Side-chain changes in a nanobody designed against YhcF

The target is YhcF, a DNA-binding transcriptional regulator of the GntR family. Its site combines helices and loops, with nonpolar side chains lying among acidic ones.

Target sequence, possibly a single domain: MELTVDPSDPLPPYEQVRRRLHDLITAGALADDERLPPVRQLAGDLGLAAGTVARAYKLLEEEGLLLTRRGAGTRVRRSAGAGPRGRLLGEQTATFVARARELGFTADEIRRAVDGAL

Starting binder, a 122-residue nanobody: EVQLVESGGGLVQPGGSLRLSCAASGFTFSSDYMSWVRQAPGKGLEWIGRINPDGTTNYNPSLESLVTISRDNSKNTLYLQMNSLRAEDTATYYCARHKSPWSAFIPGGGYWGQGTTVTVSS

This is the structural model for those sequences.
Amino acid sequence: MELTVDPSDPLPPYEQVRRRLHDLITAGALADDERLPPVRQLAGDLGLAAGTVARAYKLLEEEGLLLTRRGAGTRVRRSAGAGPRGRLLGEQTATFVARARELGFTADEIRRAVDGAL
Amino acid sequence: EVQLVESGGGLVQPGGSLRLSCAASGFTFSSDYMSWVRQAPGKGLEWIGRINPDGTTNYNPSLESLVTISRDNSKNTLYLQMNSLRAEDTATYYCARHKSPWSAFIPGGGYWGQGTTVTVSS
């Protein structure tokens, strides 16, 4: 979960940063529409070149997890990517099922309810 | 000096509820971000949620309906309410103080308590 670069990892530093930010975004630690720090600030905090962080941000934008707008900076975007979207559905489904079981519904009742709502 | 002390852990039966506390001192409690994080035995850290300086909260989407984070600024105490507990919720639960939404994830950017252990078992 920590934002660090491992020199012994064969992946390039920008890919290591991209992956860790991806994981933070998908875990919800960086909320939707939350503003990321400017590239230079984060690079300074991590002890990395600004270009390394800039490339990671660009890749995450291409994946649909970040959005940069003039005057608004770079922000988390949780609504666009197929990968993040599919994971969110799975997580919401698990939450729903747990709550339904707490209320005493059986697996069959849960299945029928979901089928009926589709 | 910053101090964070978690308490309220222990043994609880499946389906039960538990409220954890994090007593804070040594900083302006109401001005900082506070997070709950857990670590199951043999697993990595899992972020649970955060309360922001303005009092709004953000949660891990997979846990959002099962947990509630609140704080009482008059007591300098952060709370985690957990409901419908399951065996997989067995973990050490940590509170953390940090100055921005991400600073807890940067080496040296957050302060963490020592944790309180919750065991969910029949």

Numbering is sequential along each chain and follows no antibody scheme. All structures and outcomes are computed predictions, plausible but unverified by measurement.

At the start, the binder's third complementarity-determining region (CDR3) meets target M1 through T4, L24, A29, E34, P37 and D45. CDR2 reaches target A29, A31 and E34, while framework W47 and P61 rest around target A27. Each variant is made from and compared with the incumbent, the best design so far, and only improvements are carried forward.

(1) F105V changes a CDR3 residue that lies against target M1, L24 and A29 and shares a backbone hydrogen bond with target L3. For this variant, we'd expect binding to be weaker than the incumbent's. No reliable pose emerges, and valine may be too short to span this nonpolar patch.

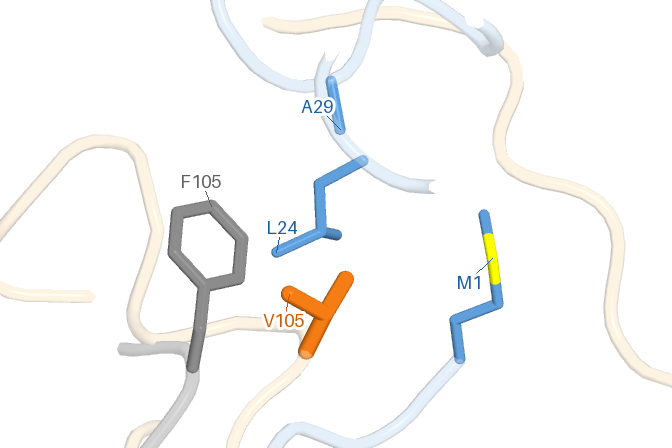
F105V beside target M1, L24 and A29, with the old side chain gray, the new one orange and target residues blue. Throughout, dashed lines are the polar contacts of just the one model drawn; the text counts only contacts that most of the models share.

(2) N58K/W102Y replaces a CDR2 asparagine touching target A31 and a CDR3 tryptophan touching target P37. In this variant, the predicted association with the target is weaker than in the incumbent. The binder's placement is uncertain, and this pair alone cannot show which change is responsible.

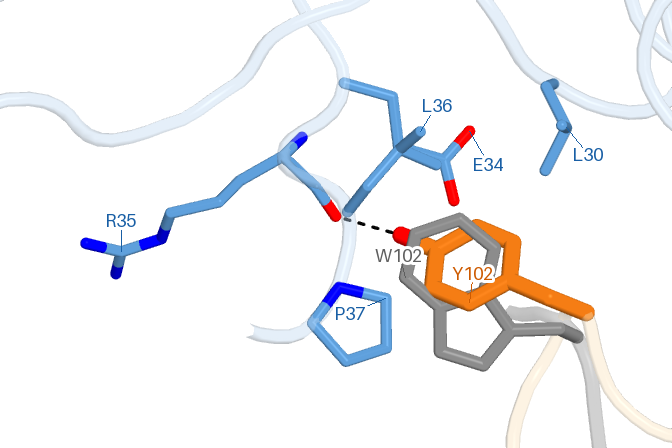
W102Y with target L30, E34, L36 and P37.

(3) S30N/D32L alters two CDR1 residues that have no persistent target contact. With both in place, the binder roughly matches the incumbent in predicted binding and is not retained. Distance from the target may explain the tolerance, although the variant's pose is doubtful.

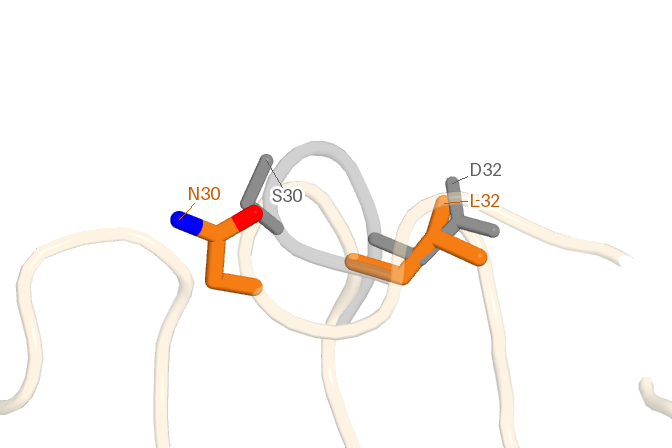
S30N/D32L, with no target residue near enough to draw.

(4) R50F/P107Y changes CDR2 and CDR3 together. Binder R50 forms a salt bridge with target E34 and a hydrogen bond to the backbone of target A29, while binder P107 rests on target E2 and T4. The pair is a predicted loss for binding and yields no dependable pose. Phenylalanine can make neither of arginine's polar interactions, but replacing the rigid proline could also contribute.

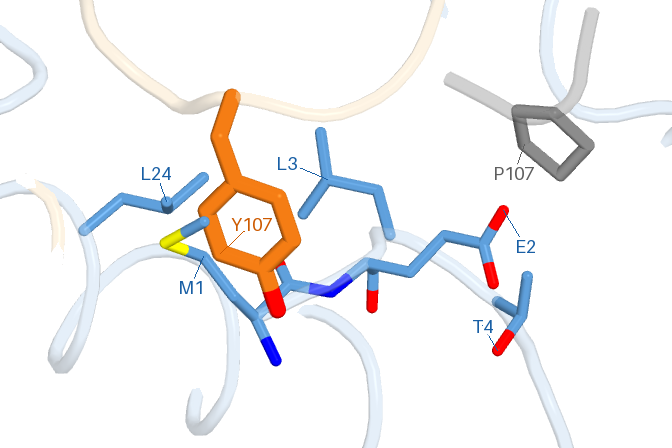
P107Y, overlaid on the earlier pose, with target M1 through T4 and L24.

(5) S100T adds a methyl group to a CDR3 serine without a regular target partner. Predicted binding holds about level, and the incumbent stays. Threonine also makes no lasting contact, which probably explains the indifference.

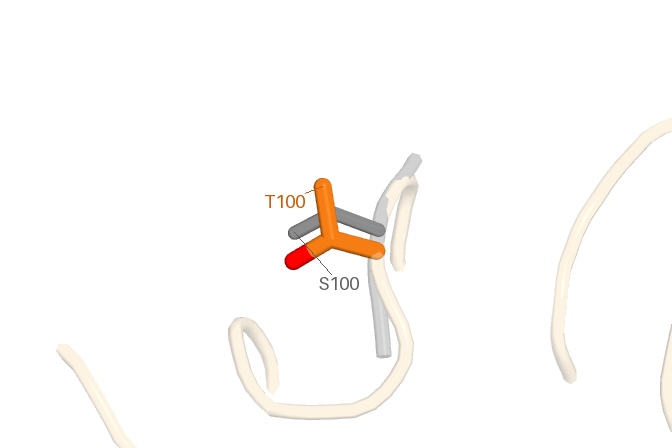
S100T, with no target residue in drawing range.

(6) S31D places a negative charge at a CDR1 position that does not steadily engage the target. We'd expect binding on par with the incumbent's, so serine remains. The aspartate finds no partner, apparently lying too far away to matter.

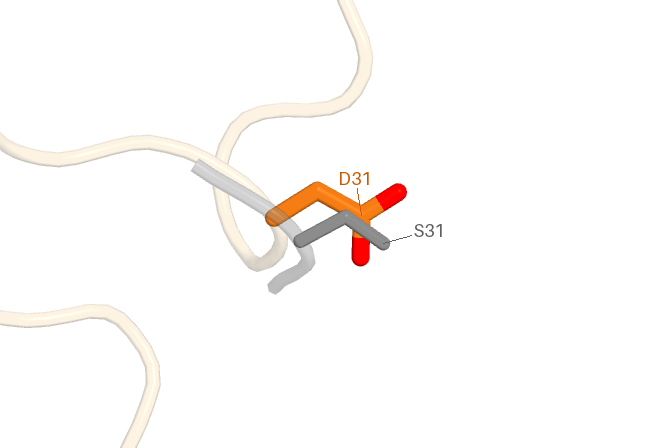
S31D, shown without nearby target residues.

(7) H98F replaces a CDR3 histidine that lacks a stable target contact. In this variant, modelled binding is weaker than in the incumbent. The pose is unresolved and the contacts offer no explanation, though histidine might help shape the loop.

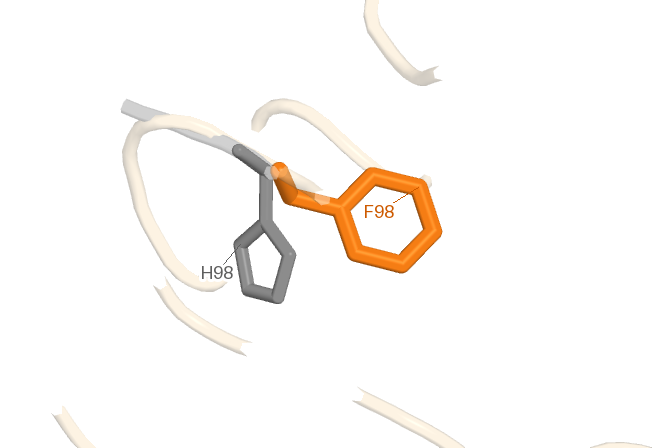
H98F, with no target residue close by.

(8) I106W/P107Q changes adjacent CDR3 residues, the isoleucine touching target D45 and the proline touching target E2 and T4. With these in place, the binder is predicted to underperform the incumbent. It cannot be placed reliably, and the indole's bulk, a looser backbone or both could be responsible.

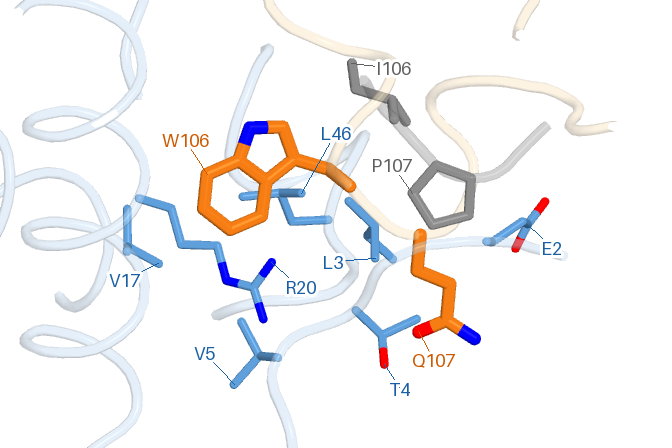
I106W/P107Q with target E2, L3, T4, R20 and L46.

(9) W102Y, now alone, exchanges the binder's indole on target P37 for a phenol. The change is a predicted loss for binding, with no trustworthy pose. It could therefore account for the result of variant 2 without N58K. Tyrosine's hydroxyl may be poorly suited to the largely nonpolar surroundings.

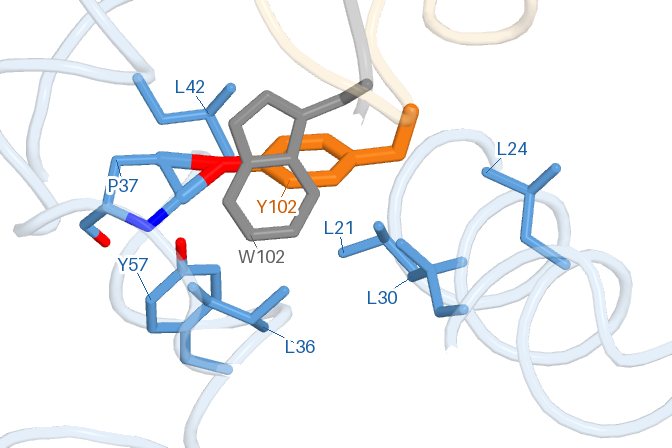
W102Y among target L21, L24, L30, P37 and L42.

(10) W102L substitutes a smaller, aliphatic side chain for the same tryptophan on target P37. Predicted binding improves, and this variant becomes the incumbent. Leucine keeps that contact and adds target L3, L30 and L42, while binder I106 also reaches target L42. A compact hydrocarbon probably settles among these leucines more readily than either aromatic ring.

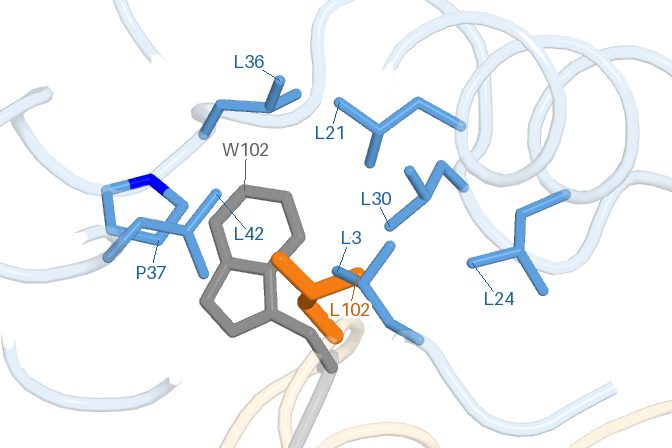
W102L among target L3, L30, P37 and L42.

(11) P101V/F105L replaces the CDR3 proline against target E34 and the phenylalanine against target M1, L24 and A29. We'd expect binding to be far weaker than the incumbent's. No convincing pose is found. The result agrees with variant 1 in suggesting a need for the ring at binder position 105, but the proline's share cannot be separated.

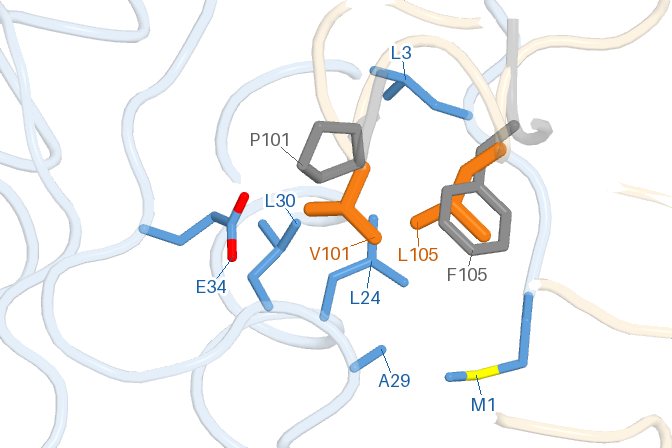
P101V/F105L with target M1, L3, L24, A29 and E34.

(12) I106Y changes a CDR3 residue now lying against target L42, D45 and L46. In this variant, the computed association is weaker than in the incumbent. Tyrosine keeps those neighbours, reaches target L3 and hydrogen-bonds to target D45. However, binder W47 loses target M1 and G28, and binder P107 loses target T4. The larger ring may gain its local contacts by displacing the rest of the binder.

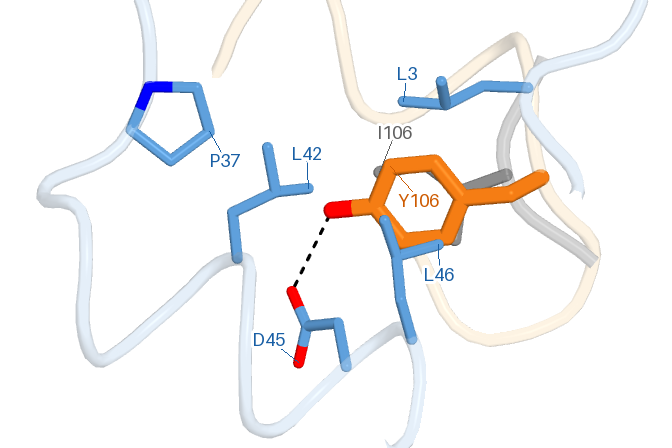
I106Y with target L3, L42, D45 and L46.

(13) A104L enlarges a CDR3 residue that has no consistent target contact. With it in place, the binder is predicted to outperform the incumbent by a wide margin, and it becomes the new incumbent. Leucine likewise has no steady partner, and binder W47 loses target M1, so the contacts do not explain the gain. Support for the loop's bound shape is one possibility.

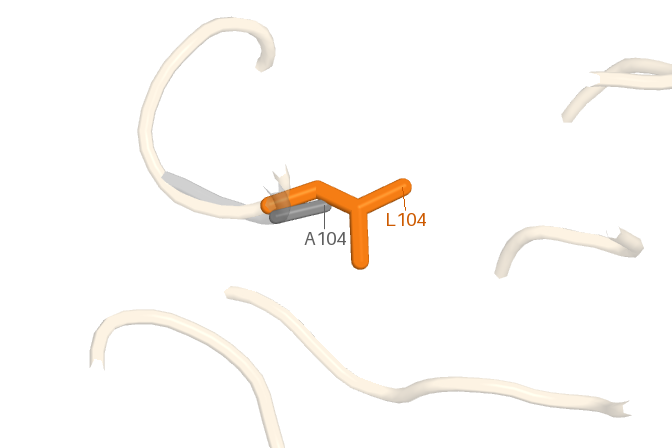
A104L, with no target residue near enough to show.

(14) R50L removes the CDR2 arginine that bonds to target E34 and the backbone of target A29. The change is a large predicted loss for binding and leaves the pose undetermined. Leucine, like phenylalanine in variant 4, offers neither charge nor side-chain hydrogen bonds, suggesting that these interactions anchor CDR2.

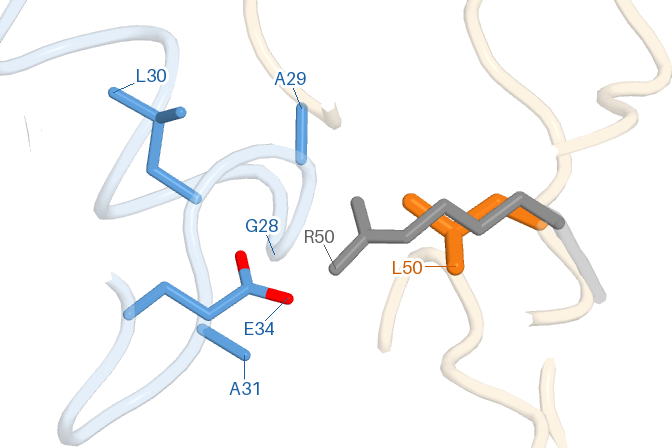
R50L, overlaid on the earlier pose, with target A29, A31 and E34.

(15) L102R introduces a charge where the binder's leucine meets target L3, L21, L30, P37 and L42. Predicted binding worsens sharply. No credible pose remains, probably because burying a guanidinium group among hydrocarbons is costly.

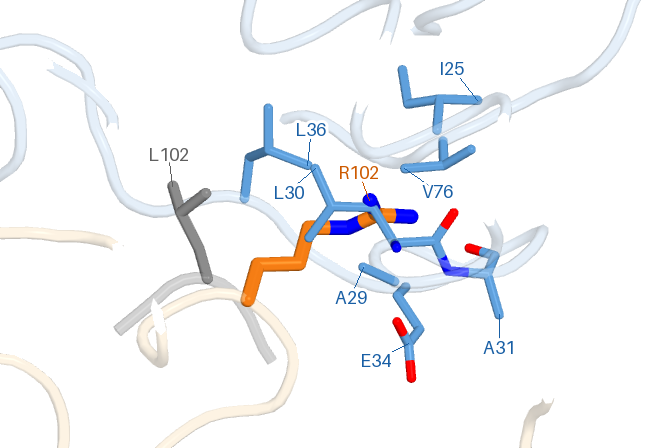
L102R, overlaid on the earlier pose, with target I25, L30, E34 and L36.

(16) L102I/G109K swaps that same leucine for its isomer and replaces a CDR3 glycine with no sustained target contact. We'd expect binding to be stronger than the incumbent's, and both changes are carried forward. Binder I102 keeps all of leucine's partners except target L21, binder K109 forms a salt bridge with target D45, and binder F105 gains packing against target L3. Charge pairing and a subtly altered nonpolar fit are both plausible causes, and neither is isolated.

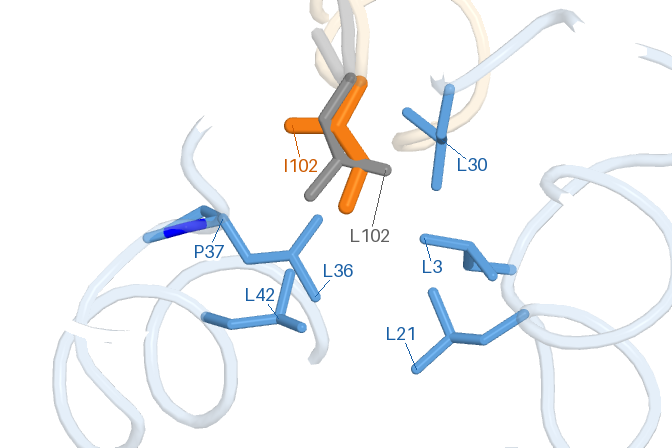
L102I, with the earlier binder overlaid on the new pose, among target L3, L21, L30, P37 and L42.

(17) S100L/I102L changes a CDR3 serine without a steady partner and the isoleucine touching target L3, L30, P37 and L42. In this variant, modelled binding is far weaker than in the incumbent. Binder L100 only grazes target P37 and Q41, and binder L102 regains target L21. Binder W47 loses target A27, and binder F105 loses its packing against target L3. The binder may sit differently, through either change or both.

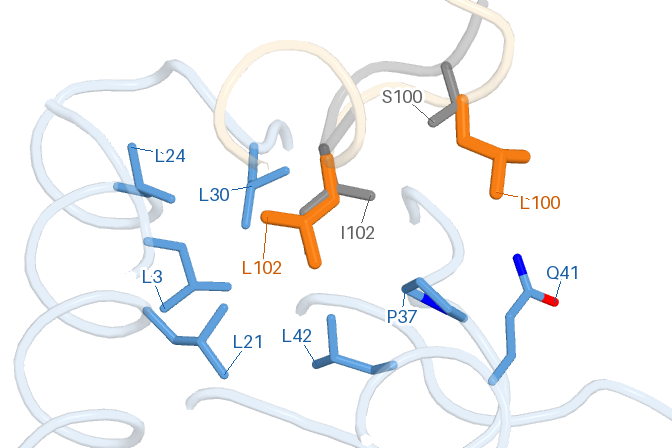
S100L/I102L with target L3, L21, P37, Q41 and L42.

(18) I102L/S103Q pairs the same reversal, within the target's leucine cluster, with a change at another CDR3 serine lacking regular contact. With both in place, the binder is expected to underperform the incumbent. Glutamine finds no partner, while binder L102 adds target L21 and binder P107 gains target E2. Packing is lost between binder P61 and target A27, and between binder F105 and target L3. That last contact tracks with isoleucine at position 102, hinting that its shape helps, though S103Q may carry its own cost.

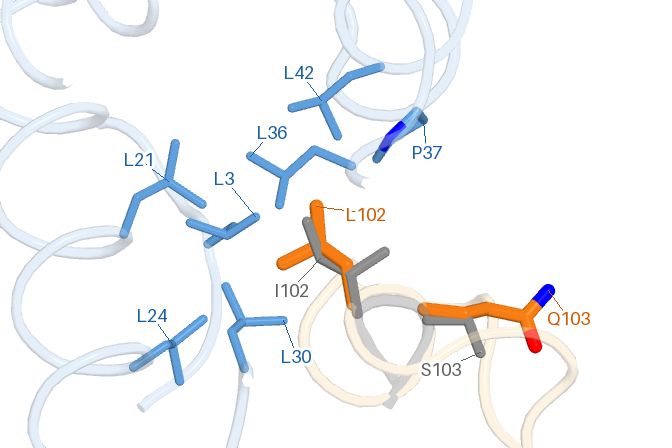
I102L/S103Q with target L3, L21, L30, P37 and L42.

(19) D32Y/S100L enlarges a residue each in CDR1 and CDR3, neither in steady contact with the target. The pair is a predicted loss for binding. Neither new side chain engages the target, yet binder W47 and F105 lose their packing against target A27 and L3, respectively. The same losses in variant 17 suggest that leucine at position 100 disturbs the loop where the smaller threonine does not, but S100L is never tested alone.

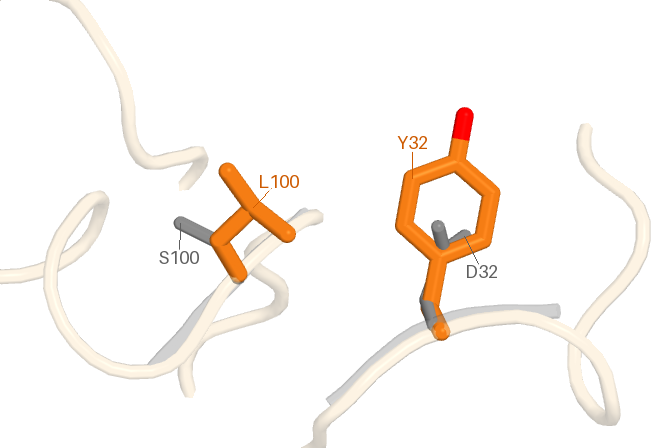
D32Y/S100L, with no target residue within drawing distance.

The best design overall is variant 16, which carries W102I/A104L/G109K relative to the start. Its predicted binding is far better than the starting design's, and its interface is modelled with confidence.

Final sequence: EVQLVESGGGLVQPGGSLRLSCAASGFTFSSDYMSWVRQAPGKGLEWIGRINPDGTTNYNPSLESLVTISRDNSKNTLYLQMNSLRAEDTATYYCARHKSPISLFIPGKGYWGQGTTVTVSS

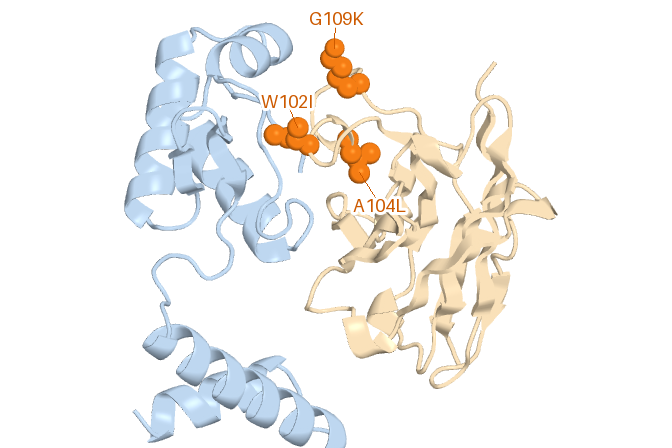
The final complex, with the target pale blue, the binder pale orange and the W102I/A104L/G109K side chains as orange spheres.

Against this target, the predictions favor a nonpolar CDR3 core flanked by positive charges. Binder position 102 does best with isoleucine or leucine against target L3, L30, P37 and L42. Phenylalanine is preferred at 105, where it covers target M1, L3, L24 and A29, and isoleucine at 106, beside target L42, D45 and L46. Arginine at 50 pairs with target E34 and the A29 backbone, and lysine at 109 pairs with target D45, although its separate benefit is untested. Leucine at 104 is strongly favored despite making no steady contact. The binder's framework completes the interface, with V37, L45 and W112 on target M1, and W47, N60 and P61 around target A27.

The predictions disfavor arginine or aromatic rings at binder position 102, nonpolar replacements at 50, smaller aliphatic residues at 105, large rings at 106 and phenylalanine at 98. More tentatively, since the evidence comes from paired changes, they favor keeping the binder's prolines at 101 and 107 and a small residue at 100.